Researcher: The target is a DUF922 domain-containing protein from Gelidibacter. Its site spans several strands and the neighbouring helices and loops, and the binder is a 67-residue minibinder.

Target sequence: MISKLIFVLTLILSGPSINEDVLEWQENVQLKWSDFKGQPKDLGDIVAITSSGISFRFSIKENNHTVTGFDTQVKAHFYPKRSWVHKKKASDHILAHEQLHFDITELYVRKFKKEIIHLDISKNIKRDLNNTYERINKDMSAMQKTYDTETNYSRNVIAQSAWKKKIDDALTIYSDYKNINK

Starting binder sequence: MIEKRFRTGGDVYLVYEFIFFFAVNFALPPRASGISKKERKRIEKIKRDMQREYRLDLEEEFRKEAE

In silico complex, binder last:
Amino acid sequence: MISKLIFVLTLILSGPSINEDVLEWQENVQLKWSDFKGQPKDLGDIVAITSSGISFRFSIKENNHTVTGFDTQVKAHFYPKRSWVHKKKASDHILAHEQLHFDITELYVRKFKKEIIHLDISKNIKRDLNNTYERINKDMSAMQKTYDTETNYSRNVIAQSAWKKKIDDALTIYSDYKNINK
Amino acid sequence: MIEKRFRTGGDVYLVYEFIFFFAVNFALPPRASGISKKERKRIEKIKRDMQREYRLDLEEEFRKEAE
Repeated sequence: MISKLIFVLTLILSGPSINEDVLEWQENVQLKWSDFKGQPKDLGDIVAITSSGISFRFSIKENNHTVTGFDTQVKAHFYPKRSWVHKKKASDHILAHEQLHFDITELYVRKFKKEIIHLDISKNIKRDLNNTYERINKDMSAMQKTYDTETNYSRNVIAQSAWKKKIDDALTIYSDYKNINK
Repeated sequence: MIEKRFRTGGDVYLVYEFIFFFAVNFALPPRASGISKKERKRIEKIKRDMQREYRLDLEEEFRKEAE
């Protein structure tokens, strides 16, 4: 019974969700400027745009109107076609700034996975998953904004180095919640 | 959020797909001075507008795949 539920839910969550290529965050794999495949736009001083996000899929098993199980898939994705750079203005320092934005997205994937394991199988599981997702979104948005504010969008080199250490340490603290295939 | 239903025997599987928080983040060129309040507000407006546009576009793609 449990093995059958796990098998069916795993198959449902394994399929592709969109046609667009994505890069999943991977331990010890760094973004390269060649991954930024979008058409650069003239937005004044802006050198690069990183588009990333949390891919969240879940399934709920019901029997006779009773929730009997749920499963989730949570991943940090980078979107190459929605990310771009003005190559004449690019640098290793700016690439590191964009990588850290992606690292923050992974941190919040791990925080989300940690919160999910404490949810009860109940009639409210859909609401509870949605509420958890909304809190994670809010908190990630706040950290992403604080990162840019404190680093002045990469211009504060000392602050960026401090943020790099902070996020690396946080990822280590949440290492139990990384995706296993990485 | 996109919902799909499967029925197998007496079981019903409800599958939900989100696209999630979508962050668009910027880097600026080096400058000696910080950023003014006016410049910061302009950048944050561009960020919000792009995030909304990209999120809606991705949600549209997911909706098409569900059909």

How do they fit together?

Modeller: The structures and binding outcomes here all come from computational prediction, not measurement. The binder's second strand pairs with the target backbone at Phe56, Phe58, Ile60 and Glu62. Its third strand lies against target Ile46 and Ile49, and its helix reaches target Tyr153 and Arg82.

Researcher: With that as the working design, what does arginine in place of Phe18 do?

Modeller: Predicted affinity is about the same, so phenylalanine stays. Arginine keeps the backbone pairing with target Phe56 and still rests against target Phe56 and Tyr133. It trades contact with target Phe58 for a hydrogen bond to Asn130 and a salt bridge to Glu134, which may roughly compensate.

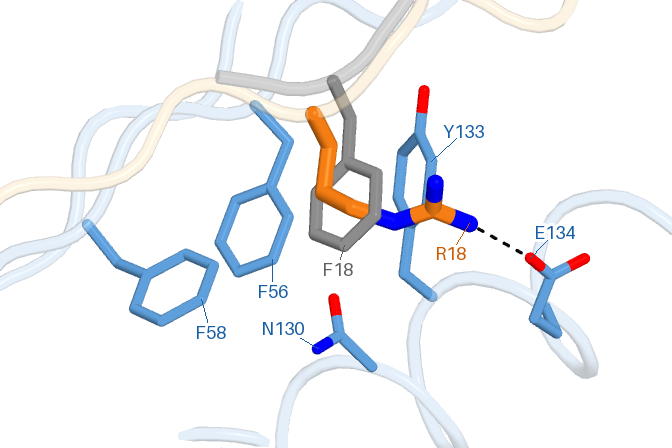
Arginine (orange) in place of binder Phe18 (gray), with target Phe56, Phe58, Asn130, Tyr133 and Glu134 in blue. Dashes in these pictures mark polar contacts in a single prediction; the description keeps to bonds found in a majority of the models.

Researcher: What about aspartate in place of Glu17, with proline in place of Phe20?

Modeller: This variant is predicted to bind more tightly and becomes the working design. The shorter aspartate keeps the salt bridge to target Arg57 and adds hydrogen bonding to target Ser17. Proline meets target Ile18, whereas phenylalanine lay against target Ile54 and Tyr133. Proline may also stiffen the loop, but neither change can be credited alone.

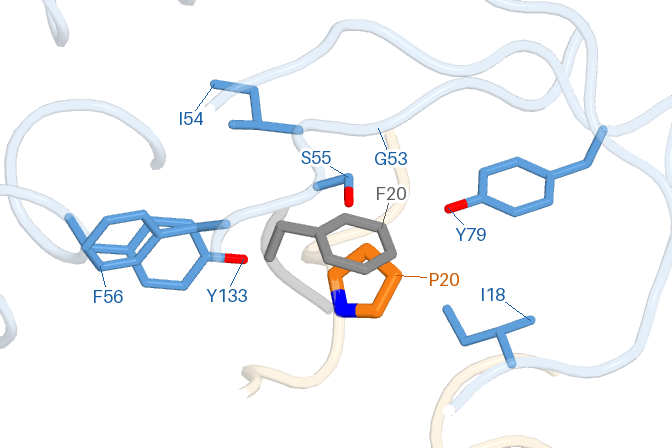
Proline in place of binder Phe20, with target Ile18, Ile54, Tyr79 and Tyr133.

Researcher: And serine in place of Ala27?

Modeller: Predicted affinity holds level, and alanine stays. Both residues bond through their backbone to target Val47, Ala48 and Glu98. Serine's hydroxyl adds a hydrogen bond to that glutamate, perhaps only repaying the cost of shedding water.

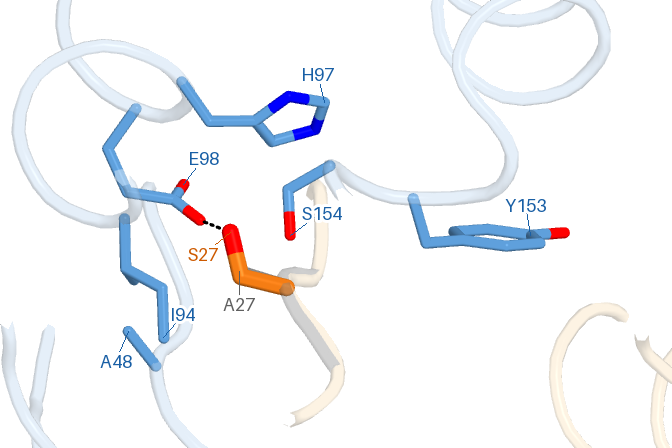
Serine in place of binder Ala27, with target Ala48, Ile94, His97 and Glu98.

Researcher: How about phenylalanine in place of Thr8 and glutamine in place of Asp57?

Modeller: The pair is expected to make little difference and is set aside. Threonine only grazes target Ile6, while the ring settles against target Ile6 and Leu9. Glutamine reduces the salt bridge with target Arg82 to a hydrogen bond. The effects may cancel, or both may be small.

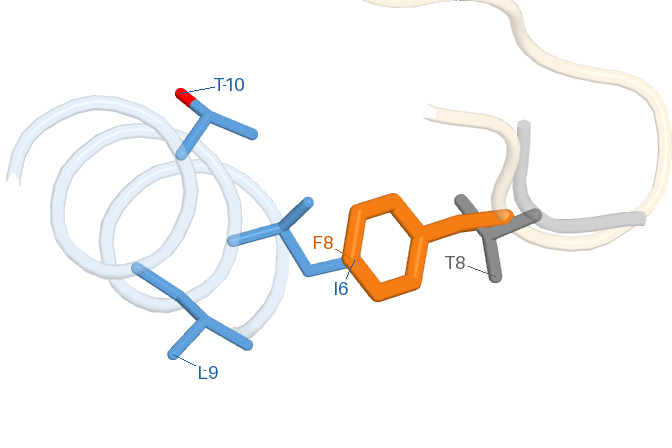
Phenylalanine in place of binder Thr8, with target Ile6, Leu9 and Thr10.

Researcher: What follows from leucine in place of Lys4, plus proline in place of Phe26?

Modeller: Predicted affinity decreases, so neither is kept. Leucine loses lysine's hydrogen bond to the backbone of target Ser14. Proline still touches target Ile46 but loses Ile49, and it generally suits strands poorly. Either change could be responsible.

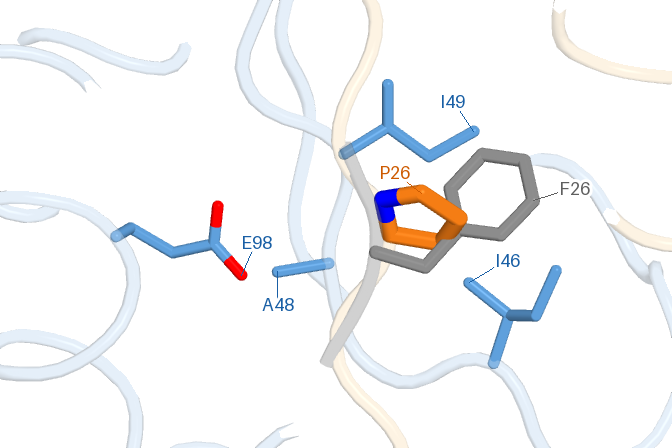
Proline in place of binder Phe26, with target Ile46, Ala48, Ile49 and Glu98.

Researcher: And serine in place of Ile2?

Modeller: Predicted affinity is essentially unchanged, and isoleucine remains. It only brushes target Ser17, so there seems little to lose when serine makes no lasting contact.

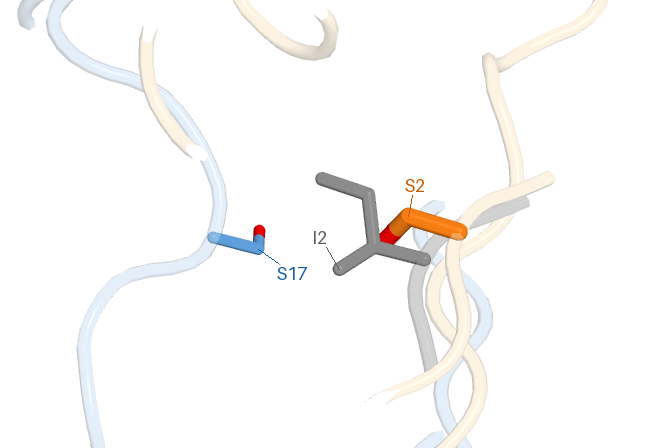
Serine in place of binder Ile2, with target Ser17.

Researcher: What does methionine in place of Phe21 do?

Modeller: It is predicted to bind about as tightly, so the working design stands. Methionine keeps contact with target Asn137 and loses Ser141, suggesting that this loop position does not require a ring.

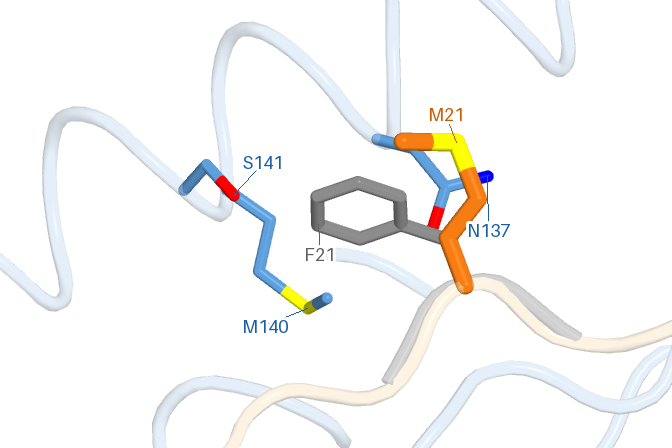
Methionine in place of binder Phe21, with target Asn137, Met140 and Ser141.

Researcher: How does lysine in place of Val12 fare?

Modeller: It is expected neither to help nor to hurt, and valine stays. Lysine preserves the backbone pairing with target Glu62 and adds a salt bridge to it, while binder Gly10 loses its bond to target Asn63. Charge pairs often yield little where water competes for them.

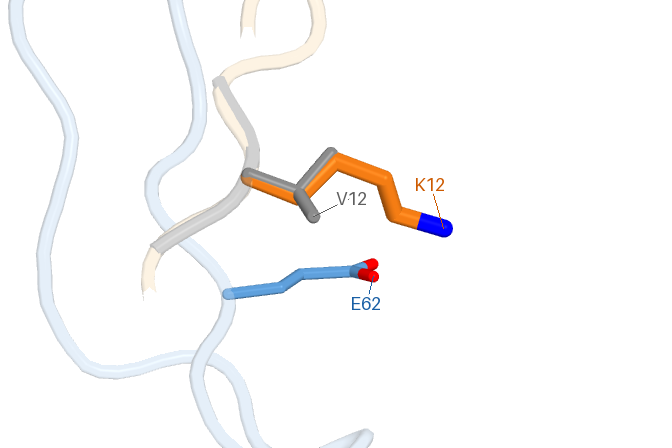
Lysine in place of binder Val12, with target Glu62.

Researcher: And phenylalanine in place of Tyr54?

Modeller: Predicted affinity is similar, so tyrosine is retained. Removing the hydroxyl costs a hydrogen bond to the backbone of target Arg82. The ring still leans on that arginine and also meets target Glu20 and Tyr79, possibly making up the loss.

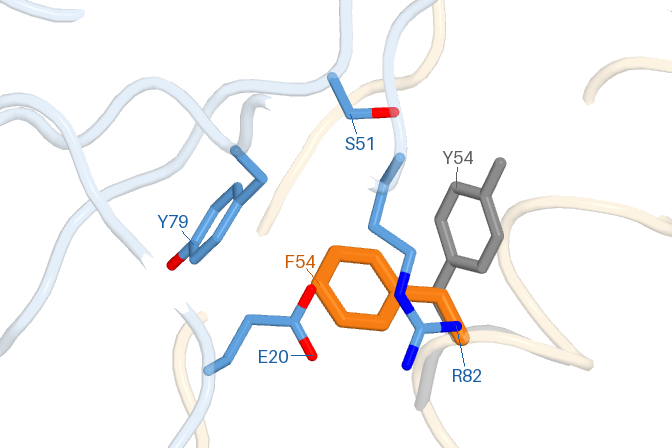
Phenylalanine in place of binder Tyr54, with target Glu20, Tyr79 and Arg82.

Researcher: What about leucine in place of Lys4 on its own?

Modeller: That variant is predicted to bind more weakly and is dropped. Leucine touches target Ser14, but its side chain cannot hydrogen bond to the backbone there, and binder Phe6 loses contact with target Leu13. Lysine's amino group may help hold the first strand against this target helix.

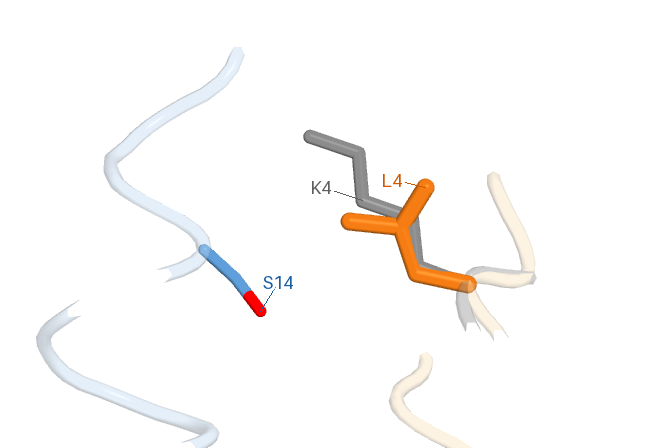
Leucine in place of binder Lys4, with target Ser14.

Researcher: What happens with valine in place of Gly10 and phenylalanine in place of Leu28?

Modeller: Together they are expected to hurt, and both are discarded. Phenylalanine keeps leucine's contacts, including target Asp45, Ile46, Tyr153 and Arg155. Valine loses glycine's backbone bond to target Asn63, while binder Lys4 and Phe6 let go of target Ser14 and Thr10, respectively. A branched residue might strain the glycine loop, though the changes are not separated.

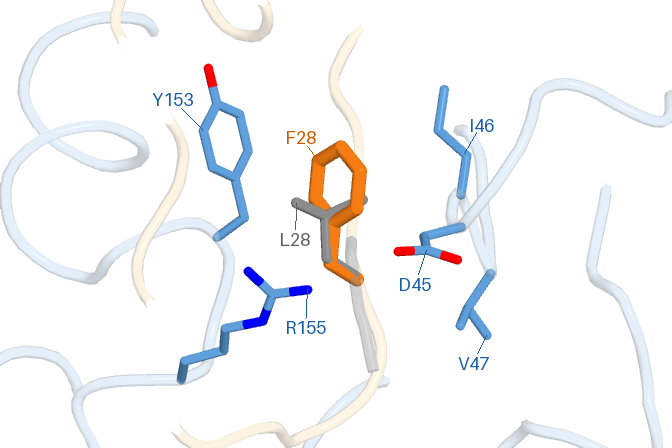
Phenylalanine in place of binder Leu28, with target Asp45, Ile46, Tyr153 and Arg155.

Researcher: And tyrosine in place of Asp11, with leucine in place of Pro20?

Modeller: Predicted affinity is lower, so neither carries forward. Tyrosine stays against target Lys61 and Asn63 but gives up aspartate's salt bridge and hydrogen bond. Leucine contacts target Tyr133 instead of Ile18, and binder Lys4 loses target Ser14. The lost polar bonds or the altered loop could each account for this.

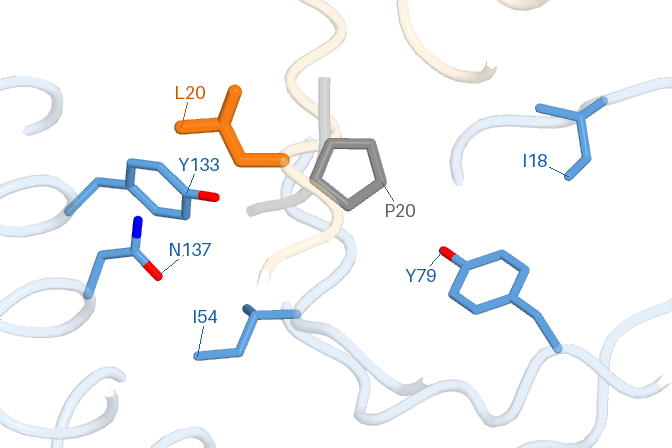
Leucine in place of binder Pro20, with target Ile18, Ile54 and Tyr133.

Researcher: How about leucine in place of Phe26?

Modeller: Predicted affinity increases, and the change joins the working design. Leucine retains target Ile46 and Ile49 and also reaches Tyr153, so a smaller, branched hydrophobic side chain may fit this patch better than a flat ring. A salt bridge also forms between binder Lys47 and target Asp148, but it appears with serine at binder position 2 too, without predicted benefit.

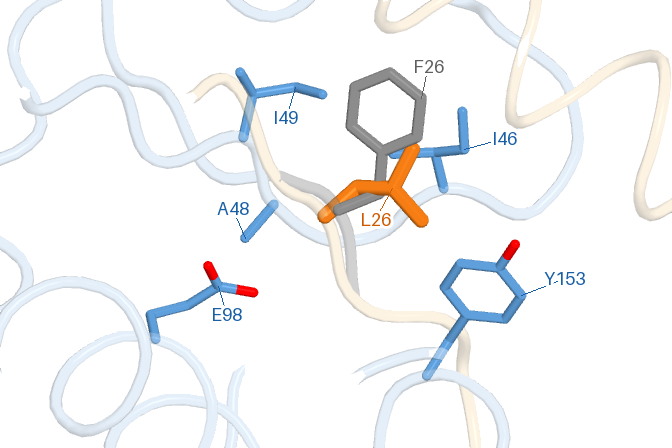
Leucine in place of binder Phe26, with target Ile46, Ile49 and Tyr153.

Researcher: What about glutamine in place of Gly10 and aspartate in place of Tyr54?

Modeller: Predicted affinity hardly moves, and neither is adopted. Glutamine loses the backbone bond to target Asn63, so that bond seems dispensable here. Aspartate swaps tyrosine's hydrogen bond with target Arg82 for a salt bridge, which could be compensating.

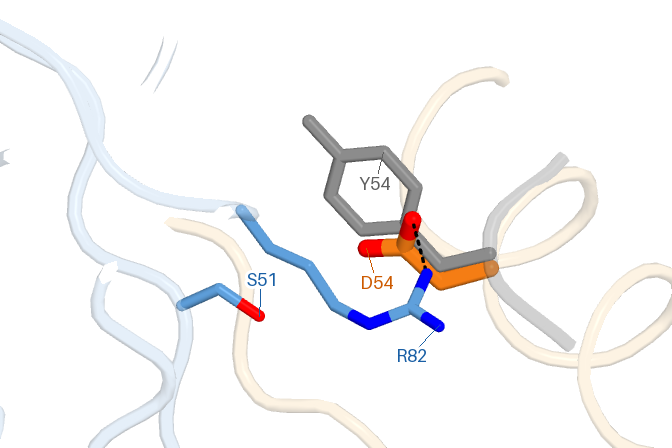
Aspartate in place of binder Tyr54, with target Ser51 and Arg82.

Researcher: And threonine in place of Pro20, with lysine in place of Asp57?

Modeller: This variant is predicted to bind more weakly, leaving the working design as it is. Threonine touches target Gly53 instead of Ile18 and Tyr79. Lysine puts a positive charge beside target Arg82, where aspartate makes a salt bridge. Repulsion and lost packing are both plausible causes.

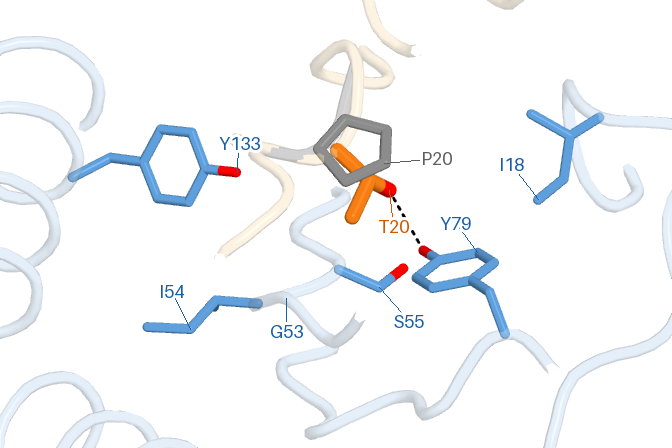
Threonine in place of binder Pro20, with target Ile18, Gly53 and Tyr79.

Researcher: What does isoleucine in place of Phe22 do?

Modeller: It is expected to help, and it enters the working design. Isoleucine keeps target Tyr79 and Arg82 and adds Ser51. Nearby, binder Phe21, Val24 and Asn25 gain contact with target Met140, Ile49 and Gln144, respectively, although binder Ile19 and Ala23 lose contacts. The more compact side chain may let this stretch settle more snugly.

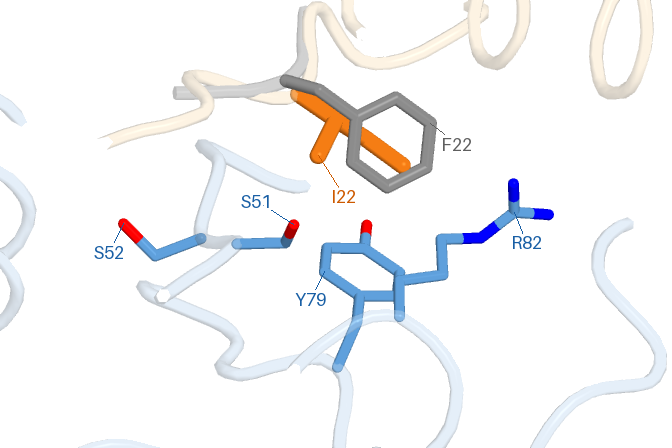
Isoleucine in place of binder Phe22, with target Ser51, Tyr79 and Arg82.

Researcher: And isoleucine in place of Leu14?

Modeller: Predicted affinity stays about level, so leucine remains. Isoleucine adds contact with target Glu62, but both residues pair with the backbone of target Ile60, which may be this position's main job.

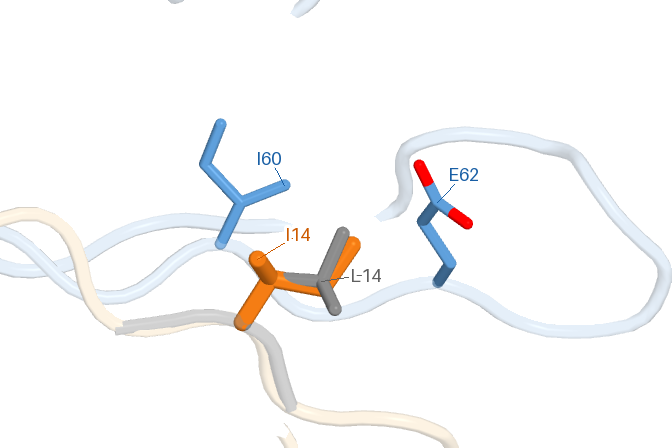
Isoleucine in place of binder Leu14, with target Ile60 and Glu62.

Researcher: Which design comes out best overall?

Modeller: The one with aspartate in place of Glu17, proline in place of Phe20, isoleucine in place of Phe22 and leucine in place of Phe26. It is predicted to bind far more tightly than the starting binder, and its interface is modelled with confidence.

Final binder sequence: MIEKRFRTGGDVYLVYDFIPFIAVNLALPPRASGISKKERKRIEKIKRDMQREYRLDLEEEFRKEAE

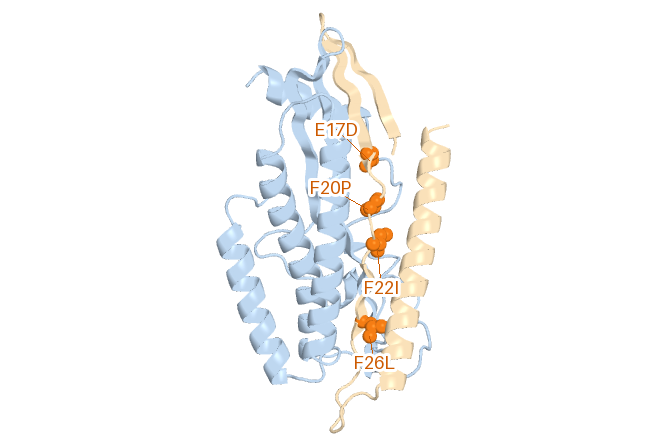
The whole final complex, with the target pale blue, the binder pale orange and the changed side chains Asp17, Pro20, Ile22 and Leu26 as orange spheres.

Researcher: So what does this target want from a binder?

Modeller: The predictions favor an interface built on backbone pairing. Binder positions 12, 14, 16 and 18 follow the target strand from Glu62 to Phe56, while binder positions 23, 25 and 27 follow target Ser52 to Val47. Extra side-chain bonds from binder positions 12, 18 and 27 bring no predicted gain.

The clearest preference is for branched aliphatic side chains over phenylalanine at binder position 22, against target Ser51, Tyr79 and Arg82, and at binder position 26, against target Ile46, Ile49 and Tyr153. The predictions also favor binder Lys4 as a hydrogen bond donor to target Ser14. Binder Asp17 and Pro20 are favored as a pair, the short acid facing target Ser17 and Arg57 and the proline facing target Ile18.

They argue against leucine at binder position 4. With less certainty, since the evidence comes from paired changes, they also argue against proline at binder position 26, valine at 10 combined with phenylalanine at 28, and replacing binder Pro20 while removing the acid facing target Lys61 or putting a positive charge beside target Arg82.